The site on this bacterial response regulatory domain-containing protein posed a problem of mixed chemistry. Its helices presented the hydrophobic Phe12, Leu13, Met16 and Pro110 alongside the charged Asp10, Asp15 and Lys20 and the hydroxyl-bearing Thr19 and Thr109. A binder had to cover the greasy surface without stranding polar groups away from both water and hydrogen-bond partners.

Target sequence: MKSILIVEDDSFLSDMYQTKFLSAGYDVRVADDGEQCLQALKDGFRPDVMLLDVVMPRMDGIELLAAVKKDDNFKNIPVILLTNLGQESDIKRGMEMGAVDYLVKAHFTPSEVARKVEEIMKTRG

Starting nanobody (VHH): QVQLVESGGGLVQAGGSLRLSCAASGSISRILLSGWYRQAPGKQRELVAAIASDDWIIYADSVKGRFTLSRDNAKNTVYLQMNSLKPEDTAVYYCNVAIEGSYWGQGTQVTVSS

In silico complex, binder last:
Amino acid sequence: MKSILIVEDDSFLSDMYQTKFLSAGYDVRVADDGEQCLQALKDGFRPDVMLLDVVMPRMDGIELLAAVKKDDNFKNIPVILLTNLGQESDIKRGMEMGAVDYLVKAHFTPSEVARKVEEIMKTRG
Amino acid sequence: QVQLVESGGGLVQAGGSLRLSCAASGSISRILLSGWYRQAPGKQRELVAAIASDDWIIYADSVKGRFTLSRDNAKNTVYLQMNSLKPEDTAVYYCNVAIEGSYWGQGTQVTVSS
């Protein structure tokens, strides 16, 4: 069973992502801030992939990515960034820190996000 | 700035029907998701139905076969047709849309009497 950790504070987006990935057979965990994300990892949840929303009012997603990639226990988890339009500097920083890809939220429905995640996981296998 | 205007709620007898509407206005780029949540007294808000811009639709199990979600993209309006209403459907219904983040309406009361 594949597993995914979704870090997103917008409850509508996270509900839709969760519904899509559950229907695709994933074990799904949702974190709505960086503290919940890190706690899930520390509690032993080891996702096969993370979706990380960079643009959140209460969370600096790039700082969270840095924390994940700095930890020897978590740094190998593939991270796909969810971004807004006009976030080129954050995208560049995240990719330099080791994110494996990024998706601009305005361009991708939850179905398209799921398909993209599947494609990325297959090519890394 | 996006504003949502909900209409169509009210009081109805069990077995009856209501149609909720939600019109989005303001600075609207591309609506990615539209849907409805509800919150009954003493309960957590729950997703009722949602539709993505690629026509992927989901329904809560409790409303499948009774509720139908549809939209009019030209009017930026989403509709929830609620048939075979039960007292358990009594709640405040909230419209929501997502563009990059989400916007929420103020809620419309639906009361189903036995």

Numbering ran sequentially along each chain and followed no antibody scheme. Every structure and binding outcome here was computed, and none was measured. Each mutant was made from the incumbent, the best design up to that point, and compared with it.

## Mutant 1: Gln102

With serine 102 to glutamine included in CDR3, the binder was predicted to fall far short of the incumbent. Ser102 had hydrogen-bonded to target Asp10 through both backbone and side chain, and rested against target Phe12. The mutant could not be placed on the target with confidence. Glutamine's longer reach probably spoiled a geometry suited to a short hydroxyl, and serine stayed.

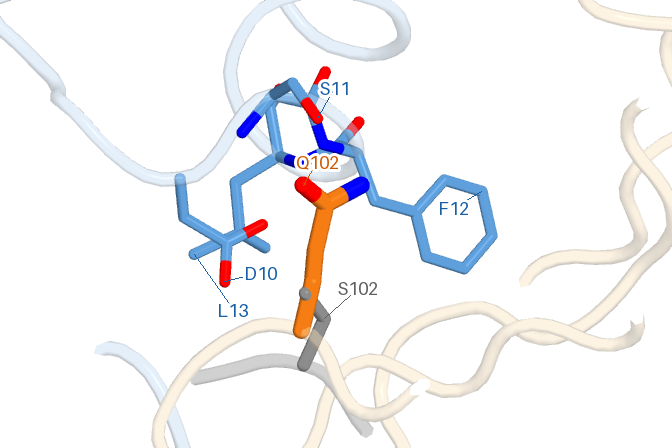
Serine 102 to glutamine, overlaid on the earlier pose, with the old side chain gray, the new one orange, and target Asp10, Ser11, Phe12 and Leu13 blue. The close-ups each come from a single predicted structure, whose polar contacts are dashed; a bond that most other predictions lack is treated as absent in the text.

## Mutant 2: Tyr30

For the arginine 30 to tyrosine mutant, computed affinity rose relative to the incumbent. In CDR1, Arg30 had hydrogen-bonded to the backbone of target Ala106, whereas Tyr30 lay against that residue. A ring may have suited the small nonpolar alanine better than a flexible cation did. Elsewhere, binder Glu100 gained packing with target Leu85, and binder Ser102 lost it with target Phe12. The edit was carried forward.

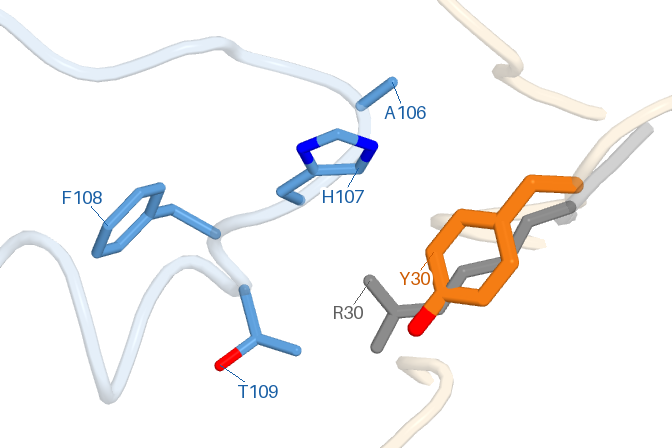
Arginine 30 to tyrosine, beside target Ala106, His107, Phe108 and Thr109.

## Mutant 3: Val58

Isoleucine 58 to valine drew a computed call of better than the incumbent. Either side chain at this CDR2 position met target Met16 and Thr19, so the contacts did not explain the gain. Valine, one carbon smaller but still branched and hydrophobic, joined Tyr30 in the incumbent.

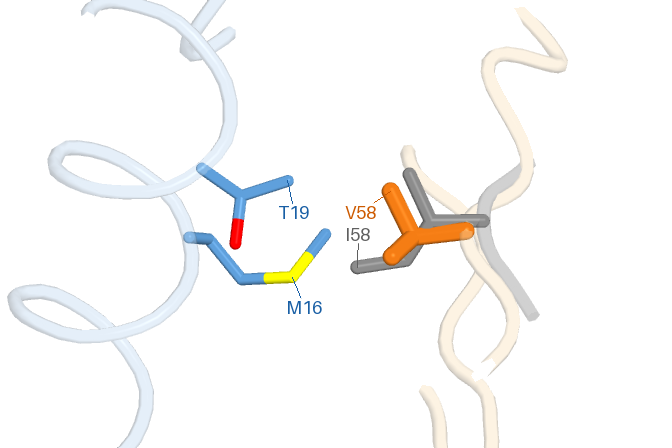
Isoleucine 58 to valine, with target Met16 and Thr19.

## Mutant 4: Phe56

The binder with tryptophan 56 to phenylalanine underperformed the incumbent by a wide margin in the prediction. Trp56, in CDR2, had spanned target Met16, Thr19, Lys20 and Pro110. Phenylalanine kept Met16 and Lys20 but lost the others, suggesting that its ring was too small to bridge the patch. The edit was dropped.

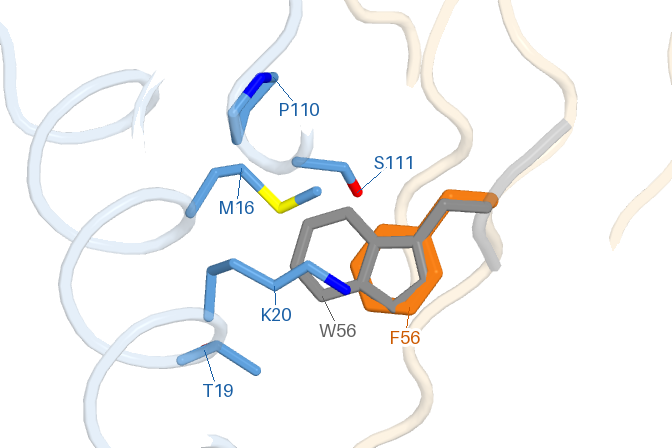
Tryptophan 56 to phenylalanine, among target Met16, Thr19, Lys20 and Pro110.

## Mutant 5: Thr50

On this prediction, alanine 50 to threonine would make binding much weaker than the incumbent's. The methyl of Ala50, in CDR2, had nestled against target Phe12 and Met16, and the mutant yielded no reliable binding arrangement. A branched, partly polar side chain probably fitted poorly in that hydrophobic space. Alanine was kept.

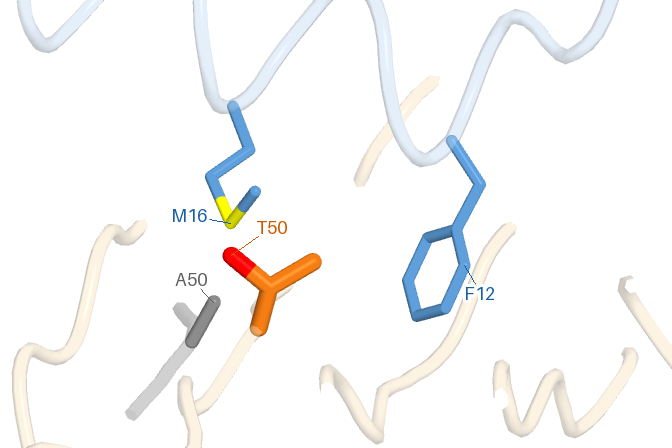
Alanine 50 to threonine, next to target Phe12 and Met16.

## Mutant 6: Tyr56

As long as it carried tryptophan 56 to tyrosine, the binder was expected to trail the incumbent badly. Like phenylalanine, tyrosine reached target Met16 and Lys20 but gave up Thr19 and Pro110. Binder Glu100 also came away from target Asn84 and Ala106. A hydroxyl apparently could not replace the breadth of the indole, so tryptophan remained.

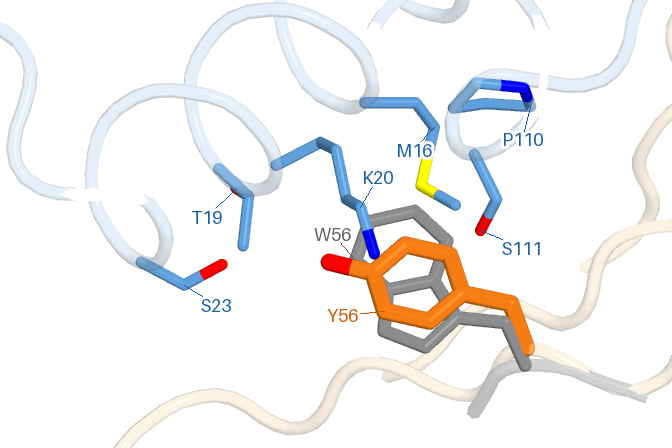
Tryptophan 56 to tyrosine, with target Met16, Thr19, Lys20, Ser23 and Pro110.

## Mutant 7: Phe33

With leucine 33 to phenylalanine in CDR1, modelled affinity fell below the incumbent's. Leu33 had touched target Phe12, Leu13, Met16 and Pro110, and the ring exchanged Leu13 for Tyr17. Binder Leu32 and Ala52 gained target Pro110, and binder Asp54 bonded to the backbone of target Ser111. However, Leu32 left target Thr109, and binder Glu100 lost its hydrogen bond to target Leu85 and its packing with Ala106. The extra bulk seemed to rearrange its surroundings at a net cost, and leucine stayed.

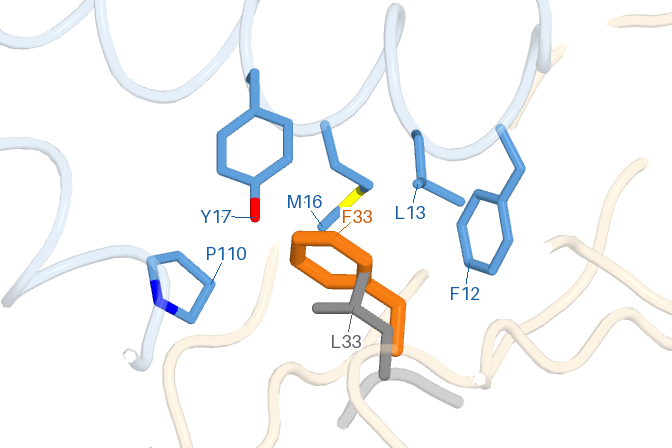
Leucine 33 to phenylalanine, among target Phe12, Leu13, Met16, Tyr17 and Pro110.

## Mutant 8: Glu32

For leucine 32 to glutamate, the predicted call was far worse than the incumbent. Leu32, in CDR1, had leaned on target Thr109, while glutamate found no lasting partner and the binder shifted. New contacts formed with target Asp15 and Ser111, but binder Leu33, Trp56 and Glu100 lost target Pro110, Thr19 and Asn84, respectively. The cost of partly burying a charge may have driven the movement. The edit was discarded.

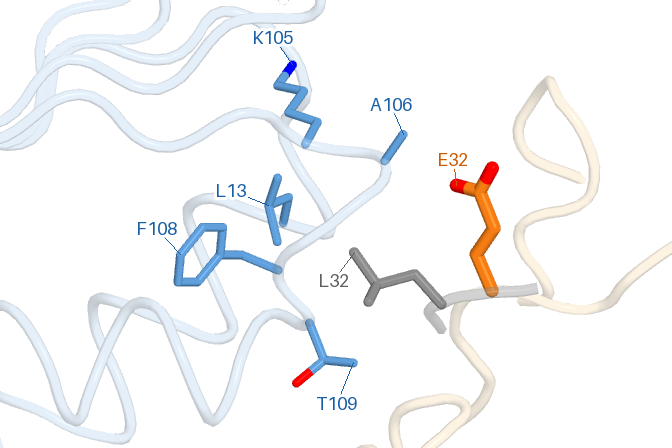
Leucine 32 to glutamate, near target Lys105, Ala106, Phe108 and Thr109.

## Mutant 9: Asn54

The binder with aspartate 54 to asparagine was modelled to bind far less well than the incumbent. Asp54, in CDR2, had both hydrogen-bonded to and pressed against target Thr109, and the mutant had no dependable placement. Asparagine is nearly the same size, so the charge or the paired acceptor oxygens of aspartate probably mattered. Aspartate was retained.

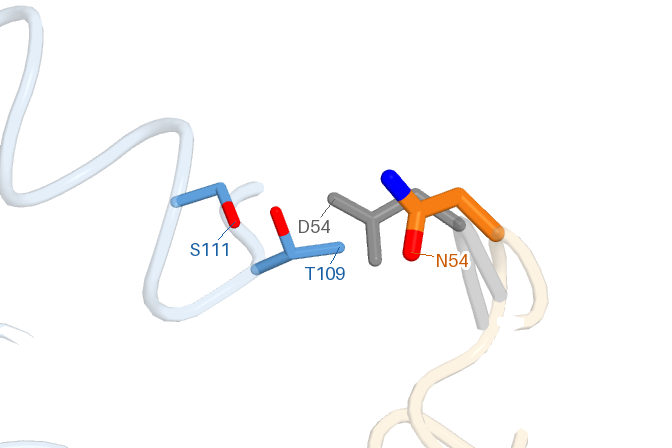
Aspartate 54 to asparagine, overlaid on the earlier pose beside target Thr109 and Ser111.

## Mutant 10: Phe98

By this prediction, alanine 98 to phenylalanine would make binding stronger than the incumbent's. Ala98, in CDR3, had touched target Phe12, whereas the ring extended to target Asp10 and Leu13. Binder Glu100 lost its packing with target Asn84 and Ala106 and its hydrogen bond to Leu85. Covering more of the surface around Leu13 plausibly outweighed those losses. Phe98 was carried forward with Tyr30 and Val58.

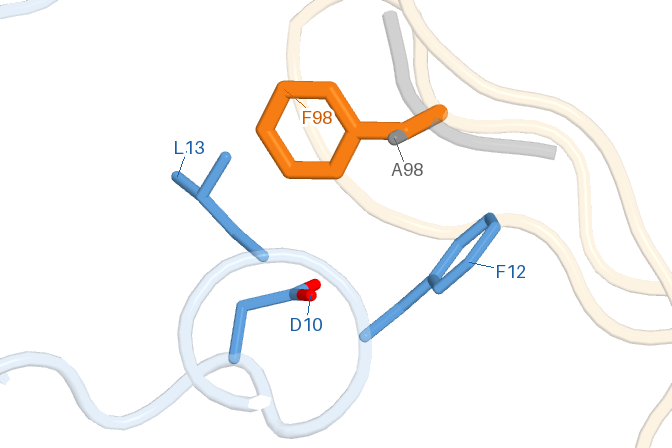
Alanine 98 to phenylalanine, with target Asp10, Phe12 and Leu13.

## Mutant 11: Gln98

With phenylalanine 98 to glutamine included, the binder was predicted to lag far behind the incumbent. The ring had sat against target Asp10 and Leu13, but glutamine only grazed these and Phe12. A flexible polar chain apparently could not supply the same packing surface, and phenylalanine stayed.

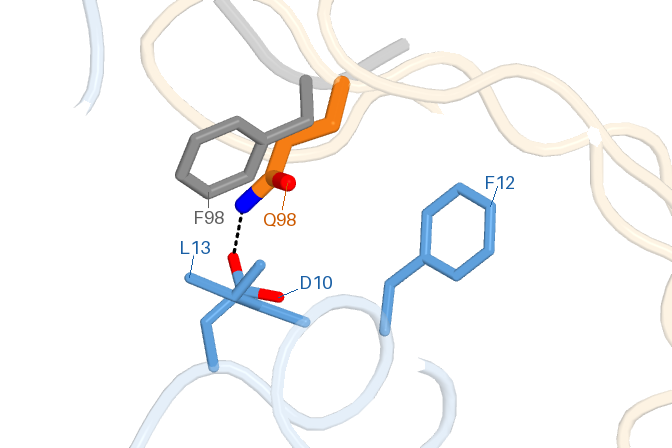
Phenylalanine 98 to glutamine, beside target Asp10, Phe12 and Leu13.

## Mutant 12: Arg101

For the glycine 101 to arginine mutant, computed affinity stayed about level with the incumbent's. Both residues merely brushed target Asp10 from CDR3, although binder Leu32 picked up target Phe108. No salt bridge appeared despite the opposite charges, suggesting that arginine remained largely in solvent. The edit was not adopted.

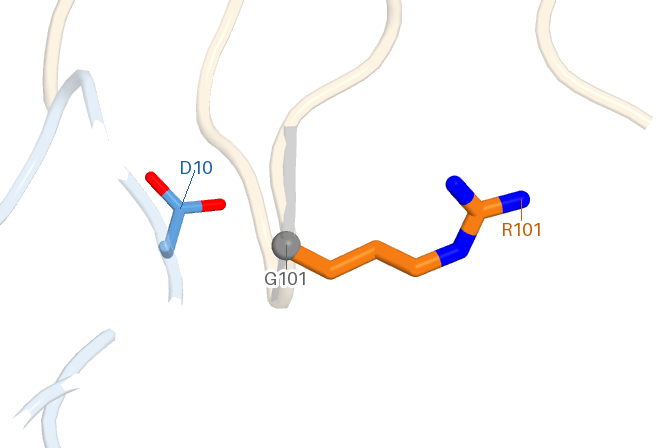
Glycine 101 to arginine, near target Asp10.

## Mutant 13: His54

Aspartate 54 to histidine received a computed call of far worse than the incumbent. The hydrogen bond and packing with target Thr109 disappeared, and histidine made no consistent contact in their place. Its bulkier, mostly neutral ring was presumably a poor stand-in for a carboxylate. The incumbent was unchanged.

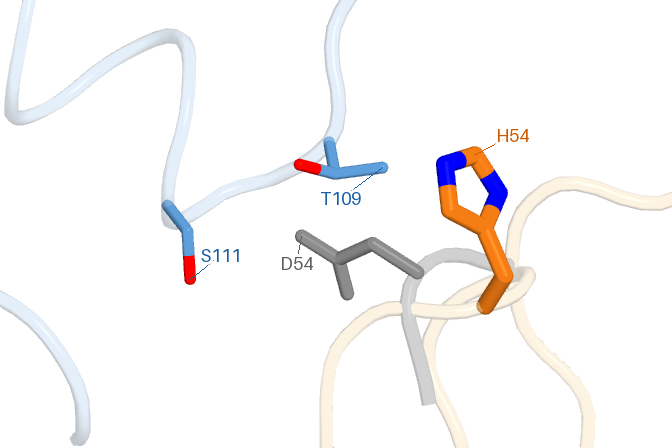
Aspartate 54 to histidine, with target Thr109 and Ser111.

## Mutant 14: Met56

The binder with tryptophan 56 to methionine underperformed the incumbent in predicted binding. Methionine held on to target Lys20 but lost Met16, Thr19 and Pro110, again suggesting a need for the broad indole. The contacts did not explain why the penalty was milder than with phenylalanine or tyrosine. Tryptophan was kept.

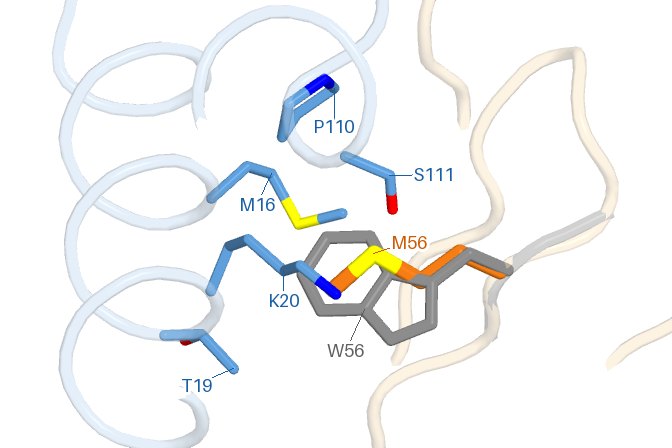
Tryptophan 56 to methionine, among target Met16, Thr19, Lys20 and Pro110.

## Mutant 15: Phe35

As modelled, glycine 35 to phenylalanine would make binding much weaker than the incumbent's. Gly35, in CDR1, had made only glancing contact with target Phe12, and no convincing complex emerged for the mutant. Glycine may have been leaving room for the target's ring, which a second ring would crowd. The edit was dropped.

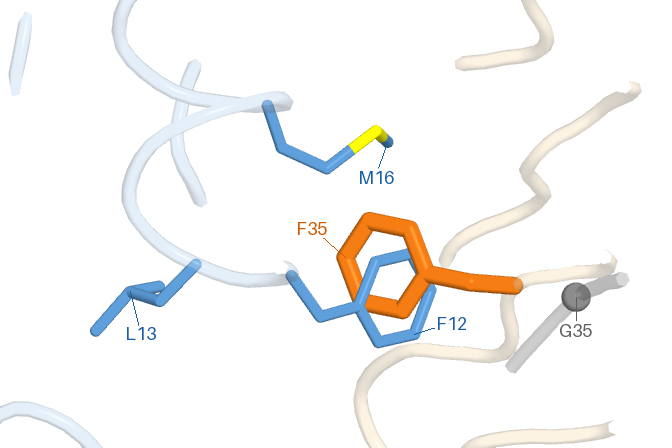
Glycine 35 to phenylalanine, overlaid on the earlier pose with target Phe12, Leu13 and Met16.

## Mutant 16: Asp35

As long as glycine 35 to aspartate was present, the binder was expected to fall far below the incumbent. Where glycine had skimmed target Phe12, aspartate left the binder's placement uncertain. A charge beside that ring was probably unwelcome, but the similar result with phenylalanine pointed to lack of space as the shared cause. Glycine remained.

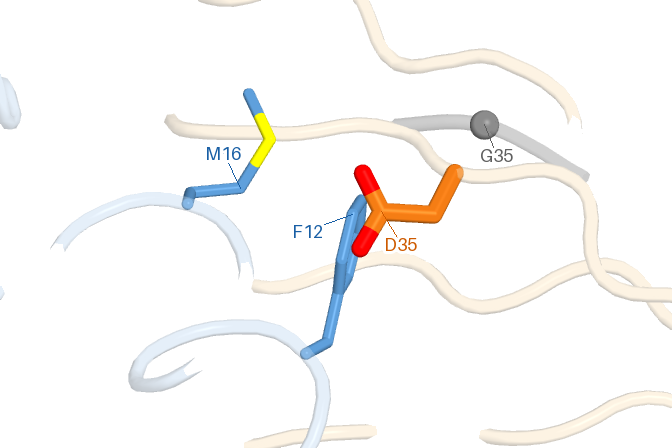
Glycine 35 to aspartate, overlaid on the earlier pose with target Phe12 and Met16.

## Mutant 17: Arg54

For the aspartate 54 to arginine mutant, predicted affinity dropped steeply relative to the incumbent. Arginine lost the hydrogen bond and packing with target Thr109 and settled on no other partner. Like asparagine and histidine, it removed the short carboxylate that this spot appeared to need, and it was not kept.

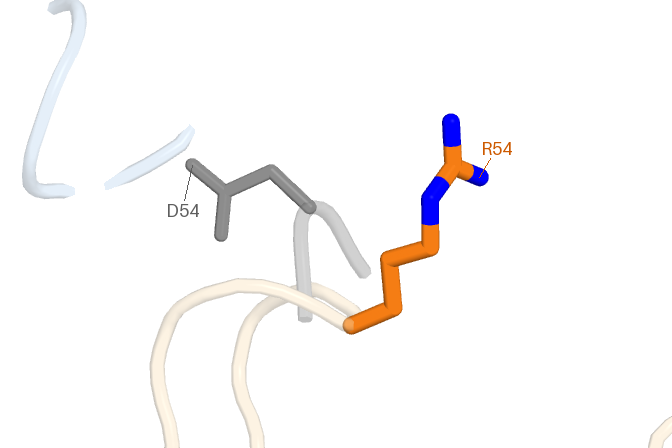
Aspartate 54 to arginine, with the old binder overlaid on the new pose and no target residue near enough to draw.

## What the target wanted

The best design combined arginine 30 to tyrosine, isoleucine 58 to valine and alanine 98 to phenylalanine. It was predicted to bind far better than the starting nanobody, with a confidently modelled interface.

Final sequence: QVQLVESGGGLVQAGGSLRLSCAASGSISYILLSGWYRQAPGKQRELVAAIASDDWIVYADSVKGRFTLSRDNAKNTVYLQMNSLKPEDTAVYYCNVFIEGSYWGQGTQVTVSS

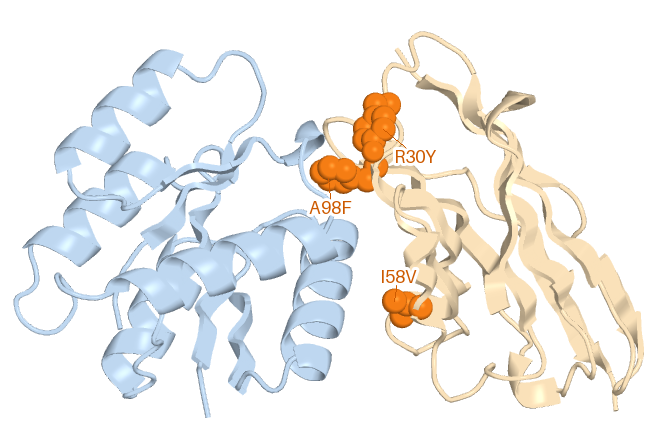
The final complex, with the target pale blue, the binder pale orange and the side chains that differ from the start as orange spheres.

The predictions favored a closely fitted hydrophobic cover for target Phe12, Leu13 and Met16. On the binder, this meant leucine at 33, an aromatic ring at 98, valine at 58 and little bulk at Gly35 and Ala50, with Trp56 spanning target Met16, Thr19, Lys20 and Pro110. Binder Tyr37, Leu47 and Asn96 also surrounded target Phe12, although they were never varied.

Around that core, the predictions favored short, specific polar partners: binder Asp54 for target Thr109, and binder Ser102 for target Asp10. Binder Tyr37 added a hydrogen bond to target Asp15. Leucine was preferred to glutamate at binder position 32, and tyrosine to arginine at 30, though Tyr30 had no steady contact in the final complex.

The edits to avoid, by these predictions, were enlarging binder residues 33, 35, 50 or 102, shrinking Trp56, removing the carboxylate at 54, and putting an acid at 32 or a flexible amide at 98.